A helical minibinder against a Chloroflexota cofactor biosynthesis domain

A proline in a loop, with histidines nearby and the start of a helix on another side, was the landmark of this site. The target was a dinitrogenase iron-molybdenum cofactor biosynthesis domain-containing protein from Chloroflexota, and the binder had 65 residues. All structures and binding effects here were computed, and however reasonable they look, none was measured.

Target sequence: MKYVIPVTGGMLDPHFGHCEAFALIDADEKRKVITGKKIVPSPGHRPGFLPGWLAGQGARVVIAGGMGERAKEIFAEHGIEVVLGAQPMDPEAAVMAHLKGEIRSTGNACSEHRHGCDGSHE

Starting binder: HHSKKEKKKEKLRAILSFLAGQLYDLELILLEMIEKADEKRRRRYKRMYSIVERMYERVIKRLAQ

Folding the sequences together gives this model.
């Protein structure tokens, strides 16, 4: 399994479209261990280019903070699963967290809850 | 109380980050529309893309501050 993590300043960049580089991290899903890592510079701001380019690098999963719905669809069209909700963190730690089930593909986007109640306005 | 400015700044950054994601998505949609458009519509969509790209770049610049 090959993960791709957008990185800036050595840490996961929440916005994949404007990161300095991508960490390509190989992992064994059954053993839950990282087996390899490679850093590749980003080709720059090229919105329609990145998902296909990352797929050509062998990427199968991207971990990011947030992503619009169209971007998610394009990654999926290239066979790349999207995992959202990650905070800036060490890219290897992000991969380990996903392997352990601590970060889910749904991310945090739909978890809130806003009380739609009539109680006191707060 | 002294954190009111920090909370305002964090809220602004969150809004800018969300906007960056939406503008990036719009760039993707417009590129696809440009690819599929006839000549007349393609010129229009390219102009829209340029506007969106400039807005995106400004948002990213503000986030880097």
């Amino acid at each position: 399994m090959k993960y791709v993590i957008p990185v800036t300043g050595g840490m996961l960049d929440p916005h994949f479209g404007h990161c300095e580089a991508f960490a390509l991290i190989d992992a064994d899903e059954k053993r839950k261990v990282i087996t390899g890592k490679k850093i590749v510079p980003s080709p720059g701001h090229r919105p329609g280019f990145l998902p296909g380019w990352l797929a050509g690098q062998g990427a199968r999963v991207v971990i990011a903070g947030g992503m619009g719905e169209r971007a998610k669809e394009i990654f999926a069209e290239h066979g790349i699963e999207v995992v959202l909700g990650a905070q800036p963190m060490d890219p290897e730690a992000a991969v380990m967290a996903h392997l352990k089930g601590e970060i889910r593909s749904t991310g945090n986007a739909c978890s809130e809850h806003r009380h739609g109640c009539d109680g006191s306005h707060e | 109380h002294h954190s009111k400015k920090e909370k305002k700044k964090e809220k602004l950054r969150a809004i800018l980050s969300f906007l960056a994601g939406q503008l990036y998505d719009l760039e993707l949609i417009l590129l696809e529309m440009i690819e599929k458009a006839d000549e007349k519509r393609r010129r229009r969509y390219k102009r829209m893309y340029s506007i969106v790209e400039r807005m995106y770049e400004r948002v990213i610049k503000r986030l880097a501050q």

The binder's first helix surrounded that proline, target Pro47, with Tyr24, Glu27, Leu28 and Leu31, while Asp25 and Glu32 met the target helix around Arg70. From the second helix, Tyr56 and Ile60 lay against the target's histidines. Every substitution was in the binder, and each candidate was built on the running best and compared with it.

The first candidate, E32D/I60T, was level with the starting design by the score. The shorter Asp32 lost the salt bridge to target Arg70, and Thr60 kept target His18 but let go of His15. A new hydrogen bond from binder Tyr56 to the target's Gly17 backbone may have compensated.

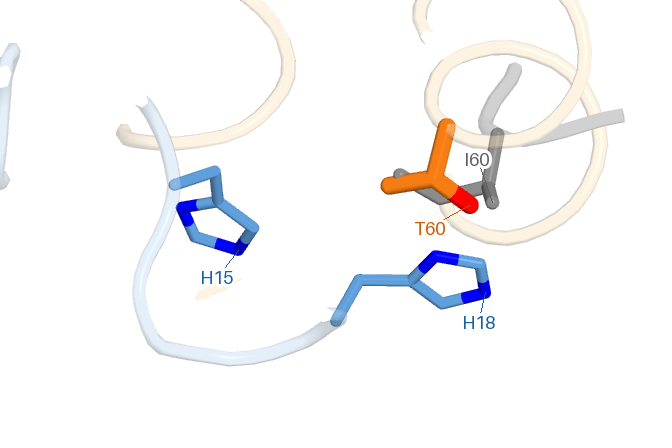
I60T beside target His15 and His18, with the old side chain gray, the new one orange and target residues blue. Each close-up shows one of several predicted models, with close polar atoms joined by dashes; only those that persist from model to model count as bonds in the text.

E32G/Y49M also made little difference in the prediction. Glycine removed the bridge to target Arg70, and Met49, in the second helix, gave up the tyrosine's faint contact with target Pro47. The salt bridge appeared dispensable, and the starting design stayed.

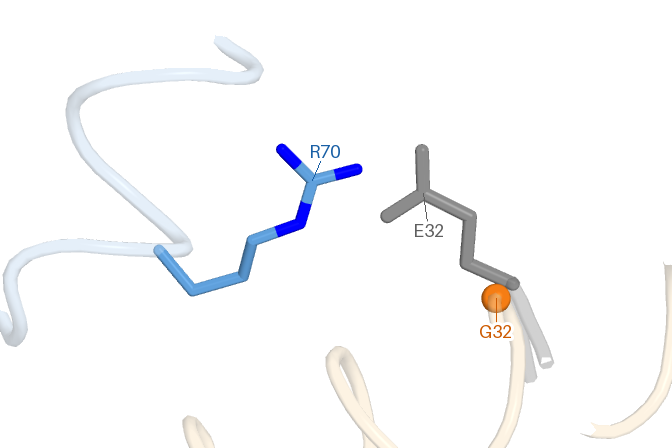
E32G beside target Arg70.

E27L/E53D was predicted to bind better and became the running best. Leu27 still packed against target Pro47 but could not hydrogen-bond to His45 as the glutamate had. Asp53, in the second helix, took over that bond, where Glu53 had only brushed the histidine, and binder Tyr24 lost its His45 contact. The new division of labor plausibly suited a nonpolar ring beside a polar one, though neither substitution was tested alone.

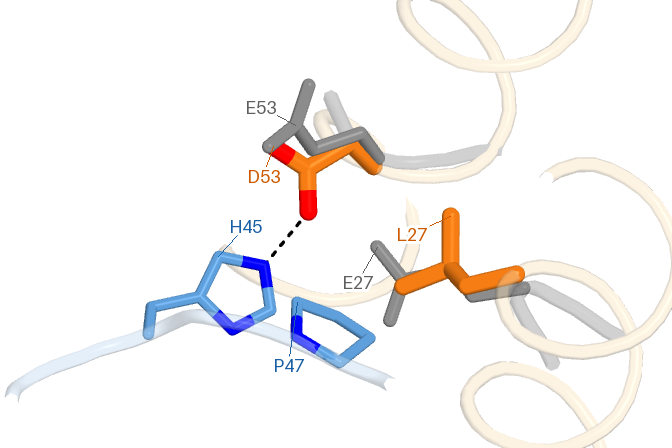
E27L/E53D with target His45 and Pro47.

L27W/D53S came out far behind in the prediction, with no reliable placement of the binder. Tryptophan may have been too bulky beside target Pro47, or serine may have failed to hold the His45 bond.

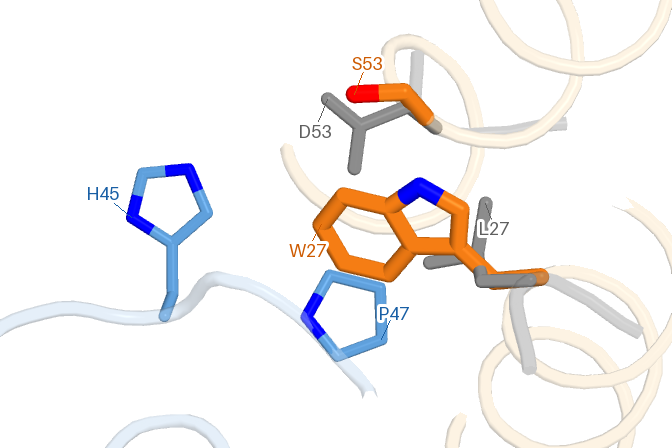
L27W/D53S near target His45 and Pro47.

By the score, D25W/Y49M was greatly inferior, and its position on the target was uncertain. Asp25 had hydrogen-bonded to the backbone of target Glu69, Arg70 and Ala71, where a helix begins and free amide groups welcome a carboxylate. Tryptophan cannot supply that cap, and since Y49M had been tolerated earlier, it was the likelier cause.

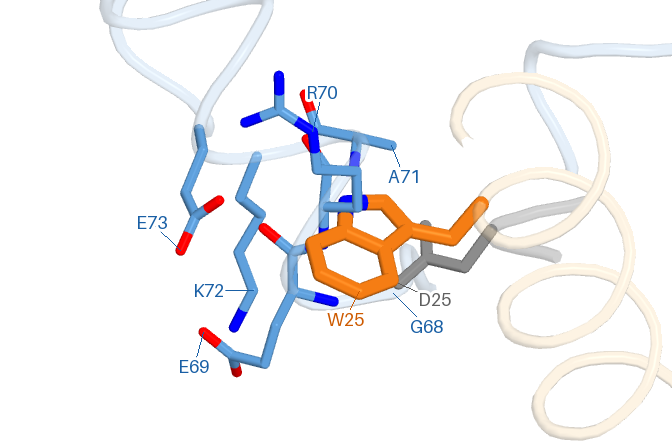
D25W laid onto the earlier design's pose, near target Gly68 through Glu73.

L31K/Y56H was predicted to bind much worse and gave no trustworthy complex. It put a charge where leucine had packed on target Pro47, and a smaller ring where tyrosine had spanned target His15 and His45 and hydrogen-bonded to the former. Either could have been responsible.

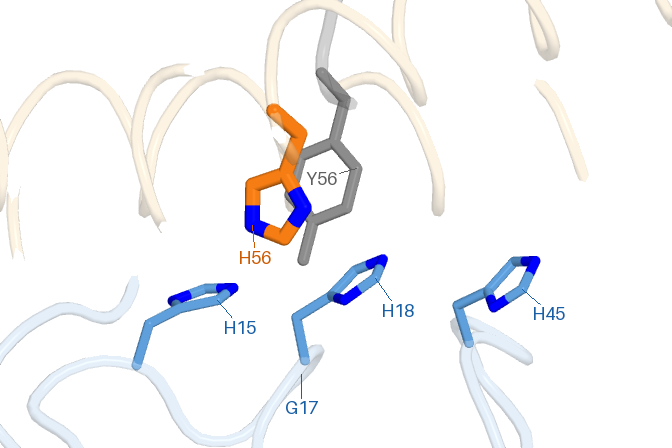
Y56H among target His15, Gly17, His18 and His45.

With D25N/E57N, the design fell behind in the prediction. Neutral Asn25 kept the backbone bonds to target Arg70 and Ala71 but lost the one to Glu69, as might be expected of a poorer cap. On the second helix, Asn57 dropped the glutamate's hydrogen bond to target His18 and only grazed His45, while binder Ile60 lost His15.

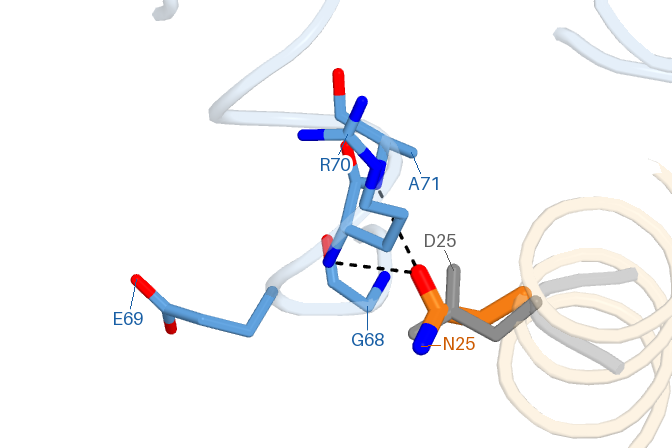
D25N against target Gly68, Glu69, Arg70 and Ala71.

Y24N/E57D was inferior by the score. The tyrosine had covered target His15, Phe16, Gly17 and Pro47, whereas the small, polar asparagine scarcely reached Pro47 and Ala71. Asp57 made no lasting contact, so both ring packing and the bond to target His18 were gone.

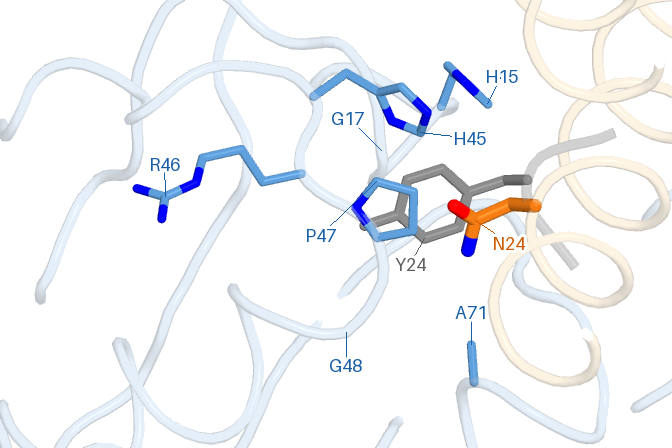
Y24N near target His15, Gly17, His45, Pro47 and Ala71.

R13F/L28F was predicted to bind far worse, and the binder found no convincing position. Arg13, earlier in the first helix, had been peripheral, brushing target Pro14 and Pro88. Leu28 had nestled among target Pro47, Arg70, Ala71 and Ile74, so crowding by a rigid ring there seemed the more natural explanation.

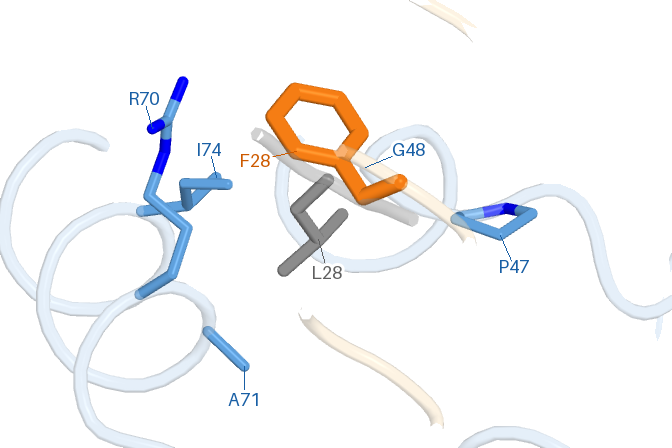
L28F among target Pro47, Gly48, Arg70, Ala71 and Ile74.

For A20N/D25N, the prediction put the candidate far behind, without a dependable pose. Ala20, in the first helix, had just touched target His15. Since Asn25 had still allowed a defined complex earlier, the larger, polar Asn20 may have compounded a weakened cap.

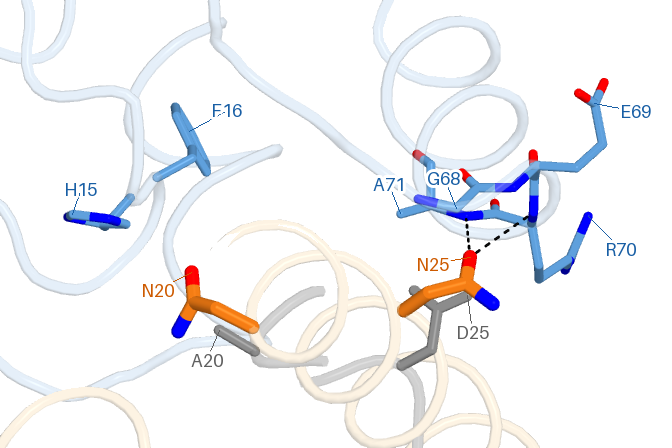
A20N/D25N near target His15, Phe16 and Gly68 through Ala71.

Y49W/E57R proved markedly inferior by the score, and its docking was unresolved. Tryptophan added bulk at the fringe of target Pro47, while a long, positive arginine replaced the acid bonded to target His18. Their effects could not be separated.

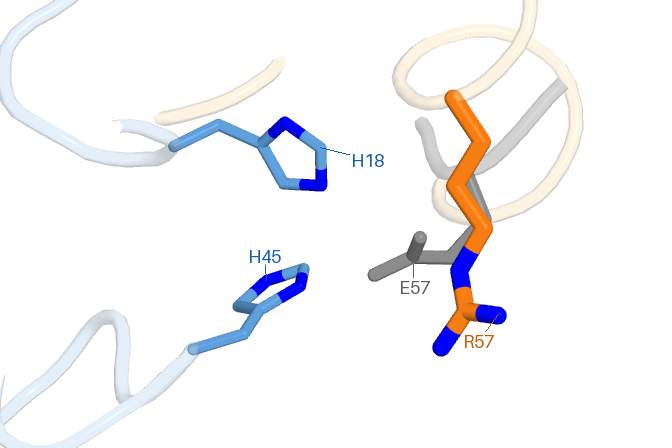
E57R near target His18 and His45.

G21F/I60F came out far ahead in the prediction and became the running best. Gly21, in the first helix, had hardly touched target His15 and Gly68; phenylalanine packed on His15, Gly66 and Met67, apparently filling vacant space. Phe60 kept the isoleucine's partners, target His15 and His18. Around His15, binder Ser17 gained a hydrogen bond, while Tyr24 and Tyr56 lost their contacts.

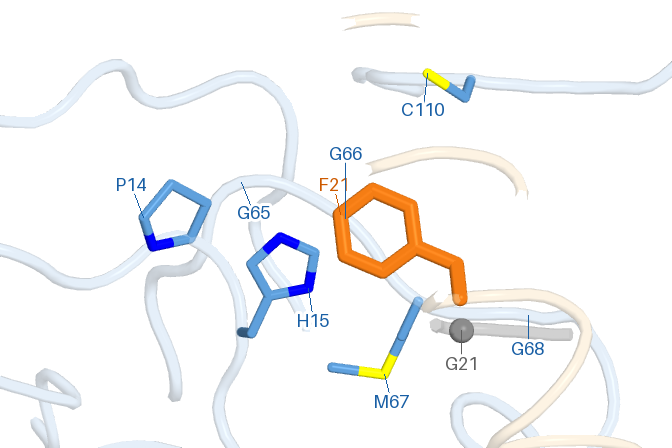
G21F among target Pro14, His15, Gly65, Gly66, Met67 and Gly68.

D25L/D53L was predicted to bind much worse, leaving the complex ill defined. Leucine side chains cannot hydrogen-bond, so the pair forfeited both the target helix cap and the link to target His45.

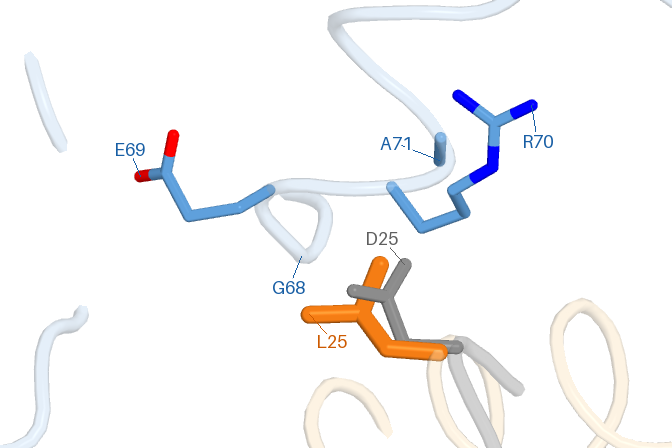
D25L laid onto the earlier design's pose, by target Gly68 through Ala71.

The score rated L27E/F60M about equal to the running best, which was kept. Glu27 regained its bond to target His45 while still touching Pro47, and Met60 packed on target His15 and His18 as phenylalanine had. Binder Tyr24 picked up His45, and Leu63 picked up His15. Position 60 seemed not to need a ring, hinting that Phe21 had supplied much of the earlier gain.

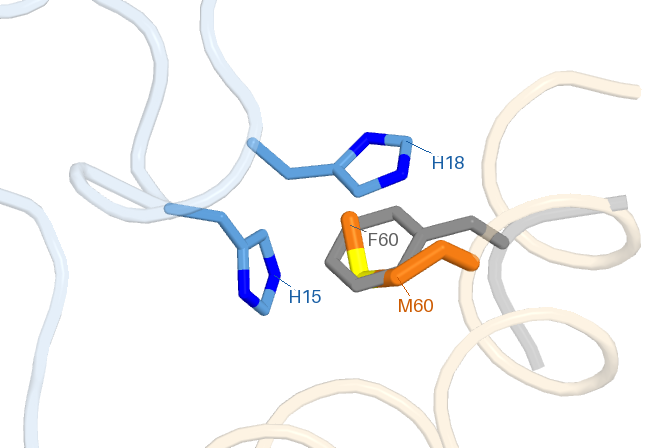
F60M against target His15 and His18.

E57R/F60Y came out behind in the prediction. Tyr60 hydrogen-bonded to both the backbone and side chain of target His18 but no longer packed on His15. Arg57 lost the glutamate's by now slight contacts with target His18 and His45. The added bonds apparently did not repay these losses.

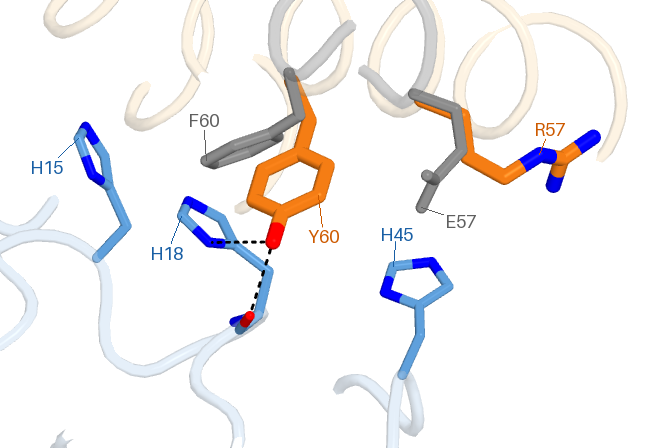
E57R/F60Y with target His15, His18 and His45.

F21Y/E39G was predicted to bind about as well as the running best and was not retained. Tyr21 preserved the packing on target His15, Gly66 and Met67 and added a bond to the Gly66 backbone, without evident benefit. Position 39, in the second helix, made no stable target contact before or after.

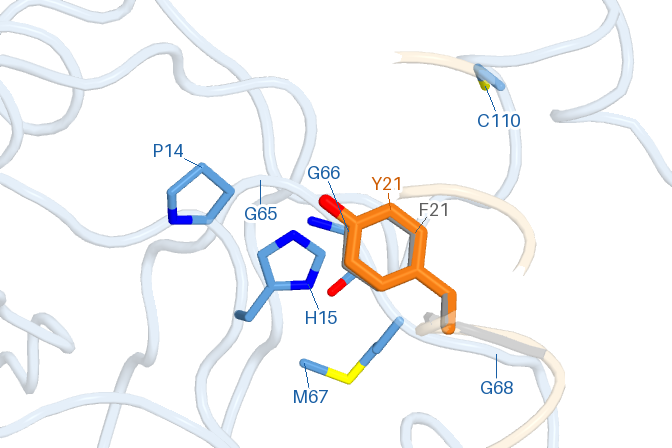
F21Y among target Pro14, His15, Gly66 and Met67.

By the score, F18H/Y24T was inferior. Binder position 18, in the first helix, stayed clear of the target with either side chain. Thr24 kept target Phe16 but lost Gly17 and Pro47, and binder Leu31 also slipped off Pro47. A small residue again seemed unable to cover the tyrosine's patch.

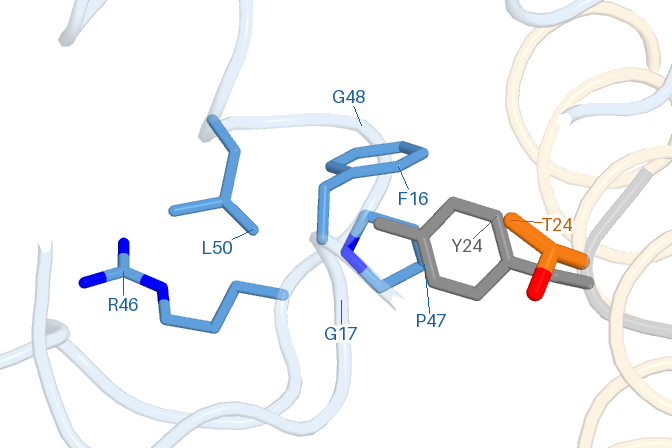
Y24T near target Phe16, Gly17, Arg46, Pro47 and Leu50.

D25L/F60Y trailed far behind in the prediction, with no credible binding mode. Tyr60, at the target's His15 and His18, had previously allowed a defined complex, so suspicion fell mainly on losing Asp25's bonds to the target backbone.

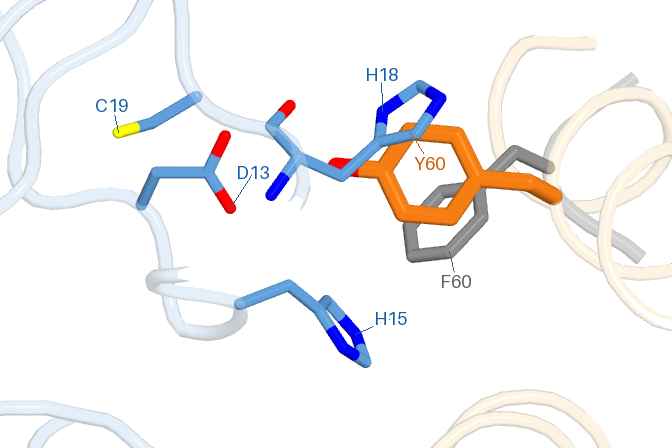
F60Y laid onto the earlier design's pose, near target Asp13, His15, His18 and Cys19.

Y24A/D53E was predicted to bind far worse and could not be placed with confidence. Alanine removed the ring that had covered target Phe16, Gly17 and Pro47. The longer Glu53 may also have missed the bond to target His45, as it had in the starting design.

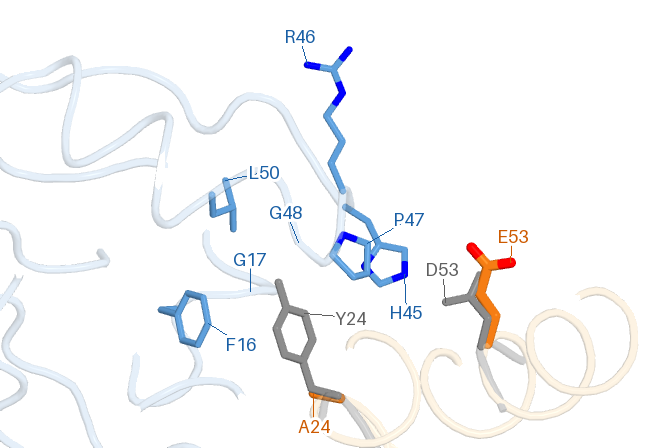
Y24A/D53E laid onto the earlier design's pose, near target Phe16, Gly17, His45 and Pro47.

The best design overall carried G21F/E27L/E53D/I60F. It was far superior to the start by the score, and its interface was predicted with confidence.

Final binder: HHSKKEKKKEKLRAILSFLAFQLYDLLLILLEMIEKADEKRRRRYKRMYSIVDRMYERVFKRLAQ

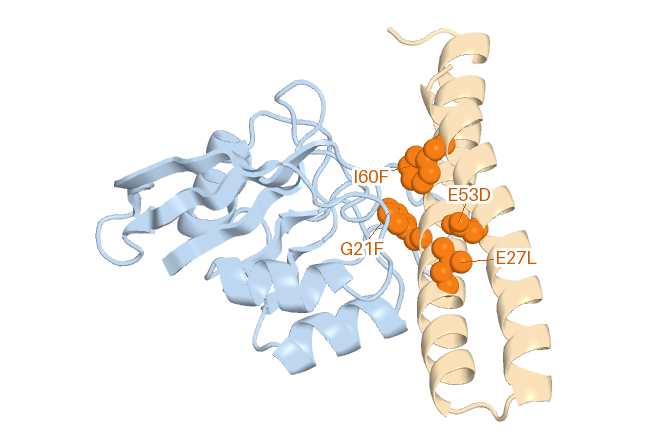
The final complex, with the target pale blue, the binder pale orange and side chains that differ from the start as orange spheres.

The predictions favored a first helix with aspartate at 25 to cap the target helix at Glu69 through Ala71, phenylalanine or tyrosine at 21 against target His15, Gly66 and Met67, and tyrosine at 24 across target Phe16, Gly17 and Pro47. Leucines at 28 and 31 completed the packing around the proline, and 27 accepted leucine or glutamate. On the second helix they favored Asp53 bonded to target His45, Tyr56 against His18 and His45, and a nonpolar residue at 60 touching both His15 and His18. The salt bridge from binder Glu32 appeared optional.

Because substitutions came in pairs, the warnings were inferences. The predictions argued most consistently against removing the charge at 25 or shrinking 24, and more tentatively against large rings at 27 or 28, lysine at 31, arginine at 57 and tyrosine at 60.